Q: This site on a tRNA/rRNA methyltransferase from Pasteurellaceae poses a mixed chemical problem: strand backbones need hydrogen-bond partners, hydrophobic side chains need cover, and polar and charged groups lie around both.

The target sequence is: MYHVVDNDELSLVSGTEHHGGICMLVKRQRPFTLQGYLDIPREEDCLVLLDSVNNAQNIGGVLRTCAFYGVKNVVTNNADKLYSAAAMRVAEGGAEYIRLLECLEIESALQQLRQRGYQVVHIAQGKEGIALNSLQLNKKVAFLFSEADTLDLYEKQDVNVRLSLSNPLKNGLNIAVNSGILLAKWYFSK

The starting minibinder, 63 residues long, is: MKEGYEIRQVFSLEEFDFDKYEIDEVYLNPSTSLGRELLERLQELERKGIPITFTREAILGKR

Co-folded model of the target and the binder:
């Protein structure tokens, strides 16, 4: 069924004034699970995991960056937050190129990935970790991006990459900027 | 908002993956070029007595 509407009606339906002139009411897709995804063996793969990322600017920025570099699969334990209207506006259509893979807990998702031979890559806090120019990416890689410290998720087989430099900026760069740095490294290393 | 449904915005008929979704209702503004293009296609289907479906083939036809 379709409805011919004016701009005000379209804004009301969409919940935003930023629309292209068409909105669709779609049945919420059955979520893809990380477990189901991993049941198909792969020799090469790149996954992004979002842990404790609740800010729409950060969510949308990371999703746009994934779309830009061709990373199609993003792991989350909260798909509804990633597909919020605010995050989708920041992603500027990039989310249409992304498939969300649901998991219950990020920690168990990382264990499943390690068991399947994925190199788990963390962003180090402070001066720890290996320099970006020394980072060697495996054919199967999973990048963990978080608004929080990921020390509790770290295992010794994981890679901890240092993006911080000797300067007074203790908190480093925004998570979406960091995703651009690491996904560029991945894209140009393959 | 209907429970179990969500709103998707369309910014390009050629890039939107119609076949990905189970589409229930479509809202279009024919004062926009995109809304007018879709409306014209849907009206063509109606004039031909073809049931409205929101698939890539129905909306875009053969390319």

How do they meet?

A: Two binder strands pair with target backbone, mainly along target M1 to V5 and G21 to R28, while a binder helix covers target Y2, V4 and I22. Every structure and outcome here is computed, so each verdict reflects a modelled interface and no laboratory measurement. Swaps are always in the binder, and each variant is built on and compared with the incumbent, the best design so far.

Q: What does K20Y do?

A: It leaves predicted binding about the same, so the starting design stays. The tyrosine still rests against target Q29, though a hydrogen bond to that residue goes, as does one from binder Y21 to target E96. This loop position seems able to do without its positive charge.

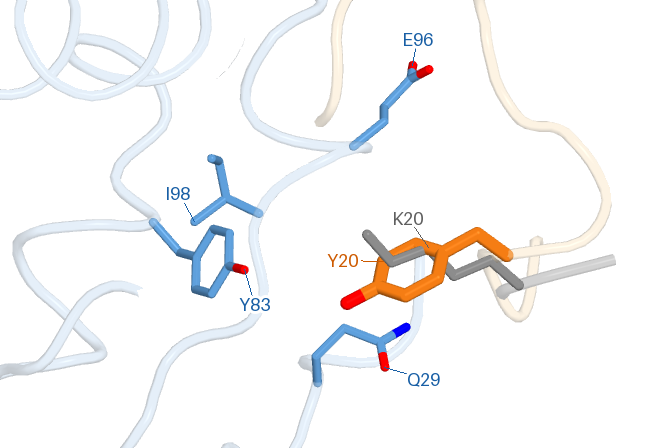
K20Y is shown near target Q29, Y83, E96 and I98, with the old side chain gray, the new one orange and target residues blue. Here and below, any dashes link polar atoms that lie close in one sampled model; the description keeps to bonds found in a majority of the models.

Q: What about E6W+L28W+L34Q?

A: That variant is computed to be unfavorable. In the incumbent, binder E6 forms a salt bridge with target R28, and the two leucines cover target V4 and I22. The variant has no reliable placement, so its contacts are unknown. Lost charge, added bulk or lost hydrophobic cover could each be responsible.

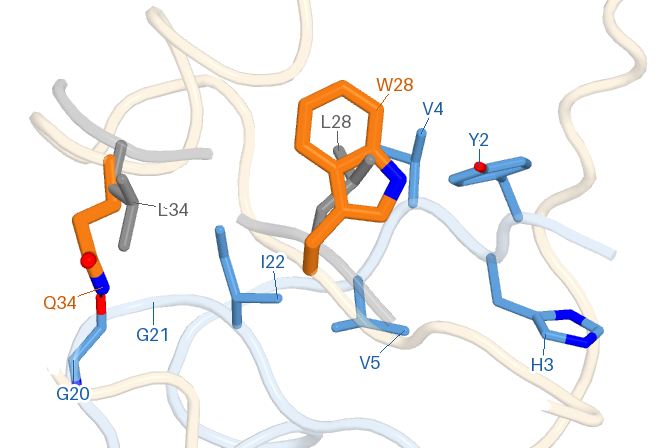
L28W and L34Q appear with target Y2 to V5 and G20 to I22.

Q: And R8I+Q9D+G35K?

A: It is expected to hurt. Before the swaps, binder R8 lies against target V26 and Y83, binder Q9 meets target H19, and binder G35 grazes target G21 and I22. Afterwards the binding geometry is uncertain. Lysine may not fit where glycine sits, but the swaps cannot be judged separately.

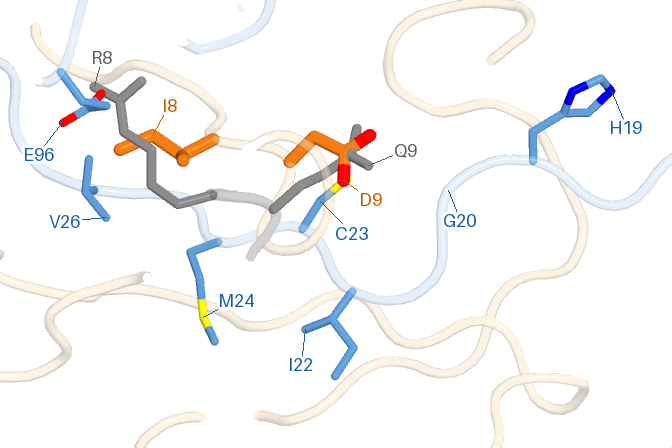
Q9D and R8I appear with target H19, C23, M24, V26 and E96.

Q: How does L28I+E46K fare?

A: It is computed to be roughly neutral and is not kept. On the binder's second strand, I28 preserves the backbone bonds to target H3 and V5, while its side chain meets target Y2 instead of V4. In the binder helix, K46 gives up glutamate's hydrogen bond and packing with target Y2. New contacts, including a salt bridge from binder R8 to target E96, may compensate.

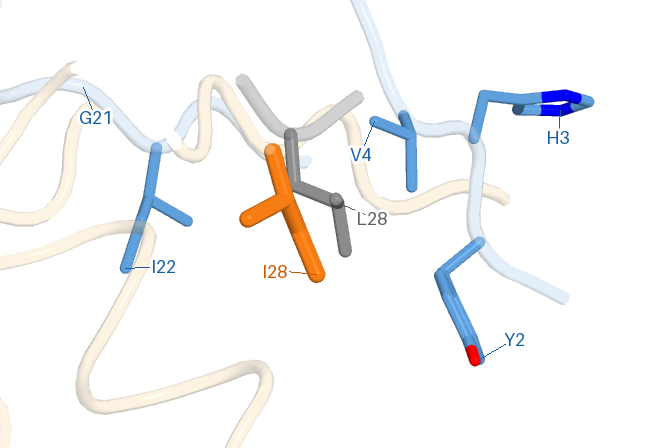
L28I appears with target Y2, H3, V4, G21 and I22.

Q: What happens with D17N?

A: The variant is predicted to bind more tightly and becomes the incumbent. The aspartate in this binder loop has no stable contact, whereas asparagine settles against target E96 and Y97. Removing a negative charge probably eases the approach to that glutamate. Nearby, binder E15 gains a salt bridge to target R64, and binder K20 a hydrogen bond to the backbone of target I98.

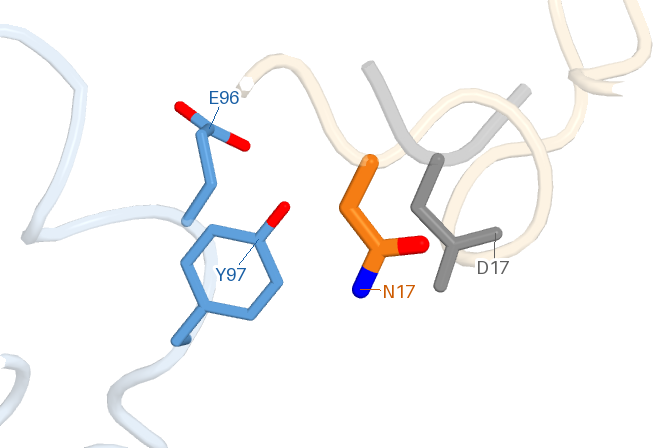
D17N appears with target E96 and Y97.

Q: What comes of Q9F+E15R?

A: The pair is predicted to stabilize the complex, and both swaps carry forward. On the first strand, glutamine contacts only target H19, while phenylalanine reaches target S14, T16, H19, C23 and A85, suggesting that the ring fills a recess. Binder R15 trades the salt bridge with target R64 for a hydrogen bond to the backbone of target E92 and contact with target G93. The ring is an appealing explanation, but neither swap is isolated.

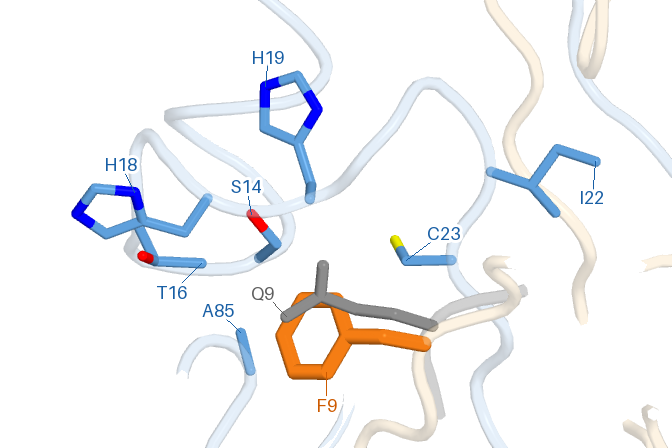
Q9F appears with target S14, T16, H19, C23 and A85.

Q: And Q43R?

A: No appreciable change in binding is expected, and the incumbent stands. Either side chain only brushes target Y2 from the binder helix, so the added charge apparently has little to act on.

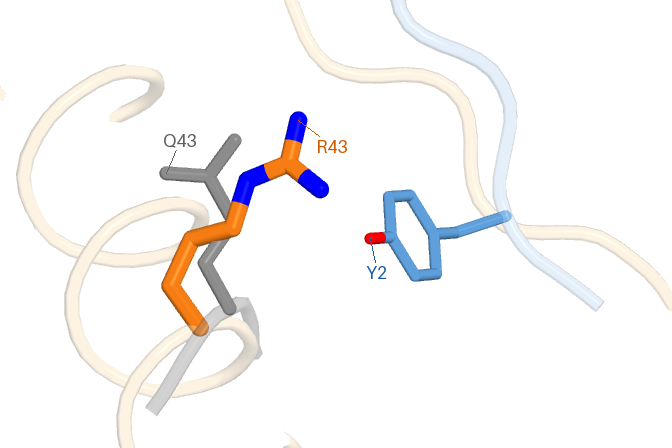
Q43R appears with target Y2.

Q: What about E46S?

A: Predicted binding is again level, so glutamate stays. Serine loses the hydrogen bond and packing with target Y2, which gains a contact with binder F54. Together with the earlier lysine at position 46, this suggests that the hydrogen bond is dispensable.

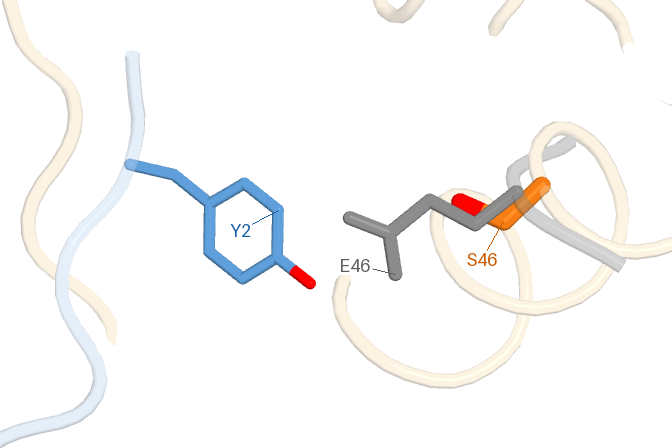
E46S appears with target Y2.

Q: How does E6D+F16Y compare?

A: It is computed to be strongly favorable and takes over as incumbent. Yet binder D6 keeps the same salt bridge to target R28 and backbone bond to target V26, and binder Y16 lies on target M24 and E96 just as phenylalanine does. Elsewhere, binder R15 and N17 gain hydrogen bonds to target Y97 and E96 respectively, while other bonds disappear. These contacts do not explain so large a gain or show which swap supplies it.

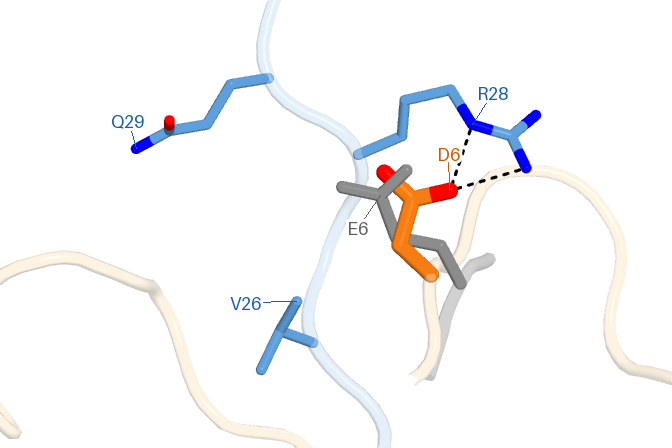
E6D appears with target V26, R28 and Q29.

Q: What does T32Y do?

A: It is predicted to destabilize the complex greatly. The small threonine in this binder loop sits against target G21, and with tyrosine the binder cannot be placed with confidence. No new contacts are available to explain the loss.

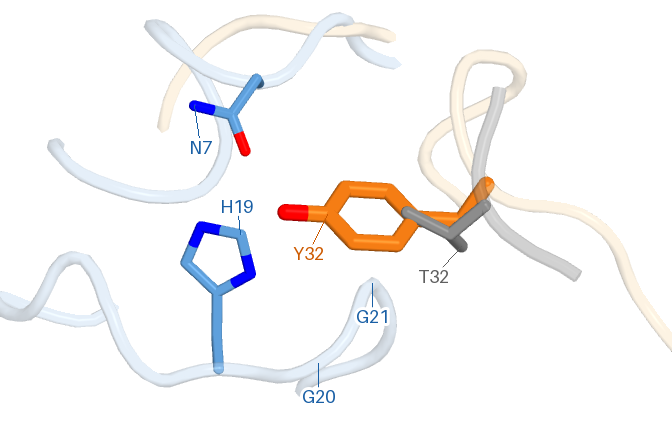
T32Y is overlaid on the earlier design's pose, near target N7, H19, G20 and G21.

Q: And N29D+T32Y+Q43R?

A: This variant is predicted to bind much more weakly than the incumbent. There, binder N29 touches target D6 and shares a backbone bond with target G21, the residue that binder T32 rests on. The variant's arrangement is too uncertain to say what replaces those contacts.

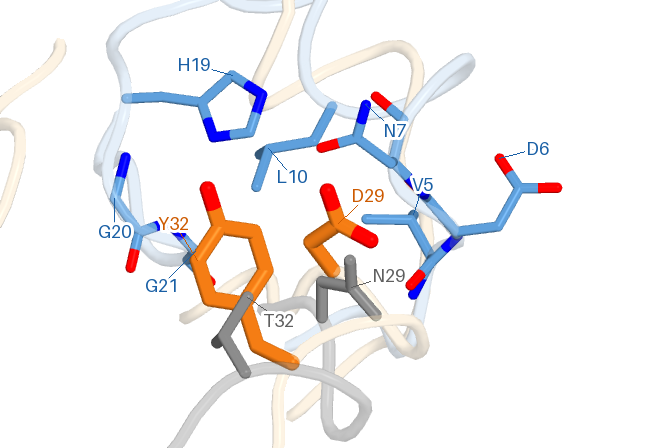
N29D and T32Y are overlaid on the earlier design's pose, near target V5, D6, N7 and H19 to G21.

Q: What about N29D+T32Y+A58Q?

A: That combination is expected to help, and all three swaps enter the incumbent. Binder D29 keeps asparagine's contacts and adds packing with target V5 and a hydrogen bond to the backbone of target N7. Binder Y32 hydrogen-bonds to target N7 and spreads over target H19, G20 and G21, where glycines can leave room for a flat ring.

Still, position 58 has no lasting target contact before or after, and the previous variant differs only there and at position 43. The contacts do not account for the reversal. Tyrosine at 32 appears to depend on context, and no single swap earns the credit.

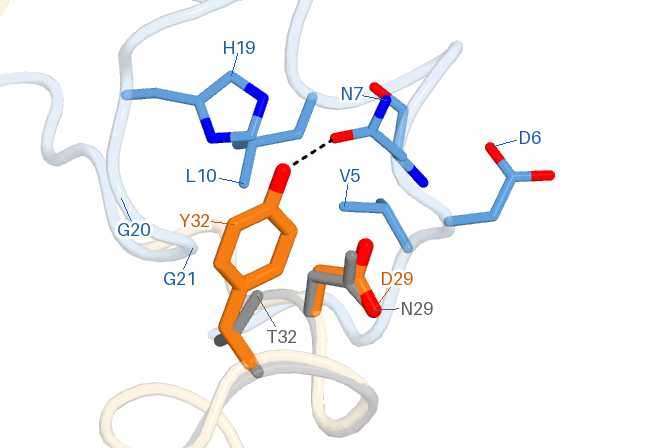
N29D and T32Y appear with target V5, D6, N7 and H19 to G21.

Q: What happens with V10R+P30L?

A: The pair is computed to be highly unfavorable. Binder V10 nestles against target I22 and M24, whereas arginine leaves both and meets target G20. Position 30 touches target V4 either way. Losing hydrophobic cover is the likelier cause, though removing proline could also loosen the binder loop.

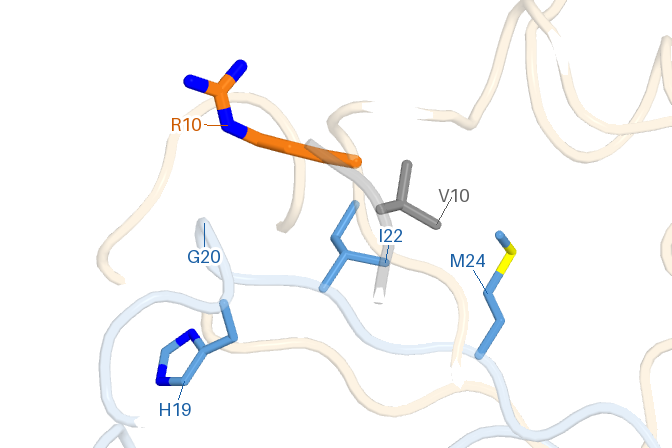
V10R appears with target H19, G20, I22 and M24.

Q: How does G4L+Y16W+Y32Q fare?

A: It is expected to hurt considerably. Binder L4 retains the backbone bond to target R28, and binder W16 still meets target M24 and E96. Binder Q32 keeps only target G21, losing the tyrosine's hydrogen bond and broad coverage. That loss plausibly matters, although the two larger side chains could contribute.

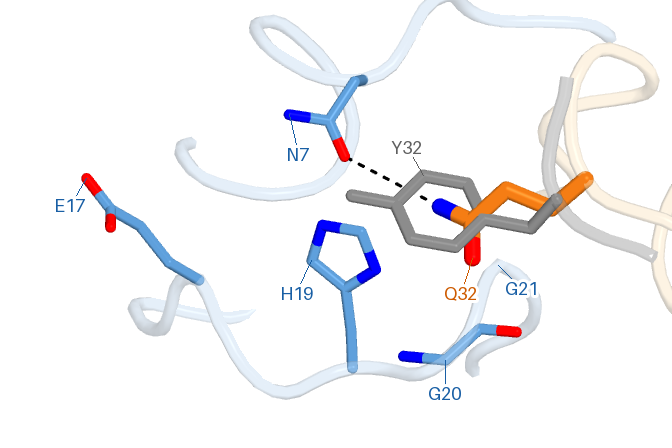
Y32Q appears with target N7, E17, H19, G20 and G21.

Q: What comes of F11E?

A: The variant is predicted to bind far more weakly. From its loop, binder F11 spans target H19, G20, A85, M88 and R89, while glutamate holds no consistent contact, even with that arginine. As a lone swap, it is good evidence that this patch prefers a large nonpolar group to a carboxylate, which is costly to take out of water.

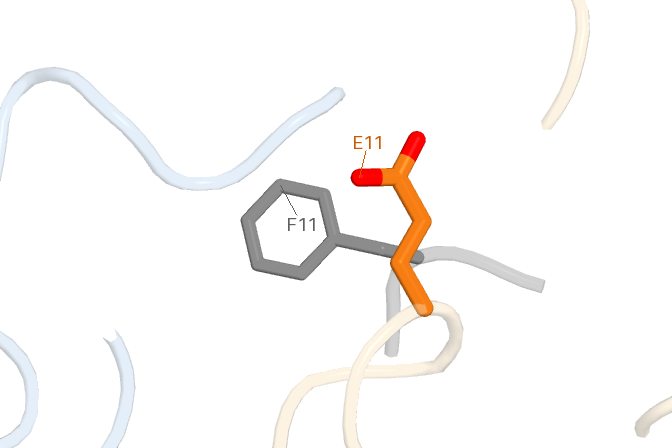
F11E is shown with the old binder overlaid on the new pose and no target residue near enough to draw.

Q: And N17D+E25P?

A: Together they are predicted to destabilize the complex severely. Binder D17 only skims target E96, giving up asparagine's hydrogen bond there and its contact with target Y97, which again fits charge repulsion. On the second strand, binder P25 keeps a backbone bond to target L25 but loses the hydrogen bond to target H3. Proline also lacks an amide hydrogen and often distorts strands, so either swap could be responsible.

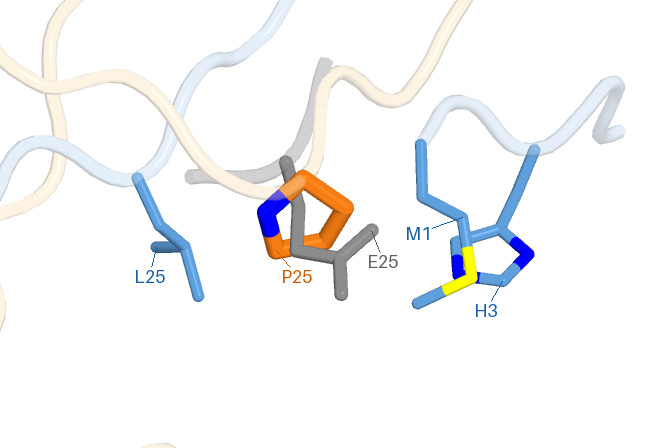
E25P appears with target M1, H3 and L25.

Q: Which design comes out best overall?

A: The incumbent carrying E6D+Q9F+E15R+F16Y+D17N+N29D+T32Y+A58Q does. It has a confidently modelled interface and is predicted to bind far more tightly than the start.

Its sequence is: MKEGYDIRFVFSLERYNFDKYEIDEVYLDPSYSLGRELLERLQELERKGIPITFTREQILGKR

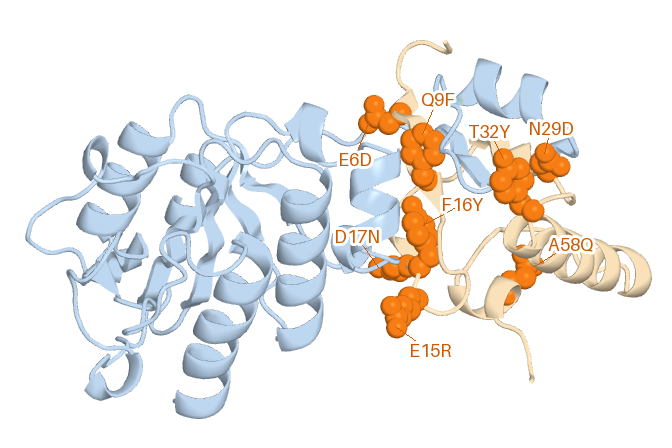
The whole final complex shows the target in pale blue, the binder in pale orange and side chains that differ from the start as orange spheres.

Q: What does this target want from a binder?

A: The predictions favor two strands that pair with its backbone, supported by nonpolar packing. Binder F11 has the clearest support, bridging the target's H19 loop and A85 to R89 helix. Combined swaps also point to an aromatic ring at binder position 9 and a compact hydrophobic residue at 10, over target I22 and M24.

Beside target E96, they favor neutral asparagine over aspartate at binder position 17. Binder D6, opposite target R28, and Y16, over target M24, are favored as a pair. Binder D29 and Y32 engage target N7, but come out ahead only in the combination containing Q58. Binder positions 20, 43 and 46 tolerate the single swaps examined.

The predictions argue against acids at binder positions 11 and 17 and against introducing Y32 alone. Less directly, they also discourage arginine at 10 and proline within the second strand.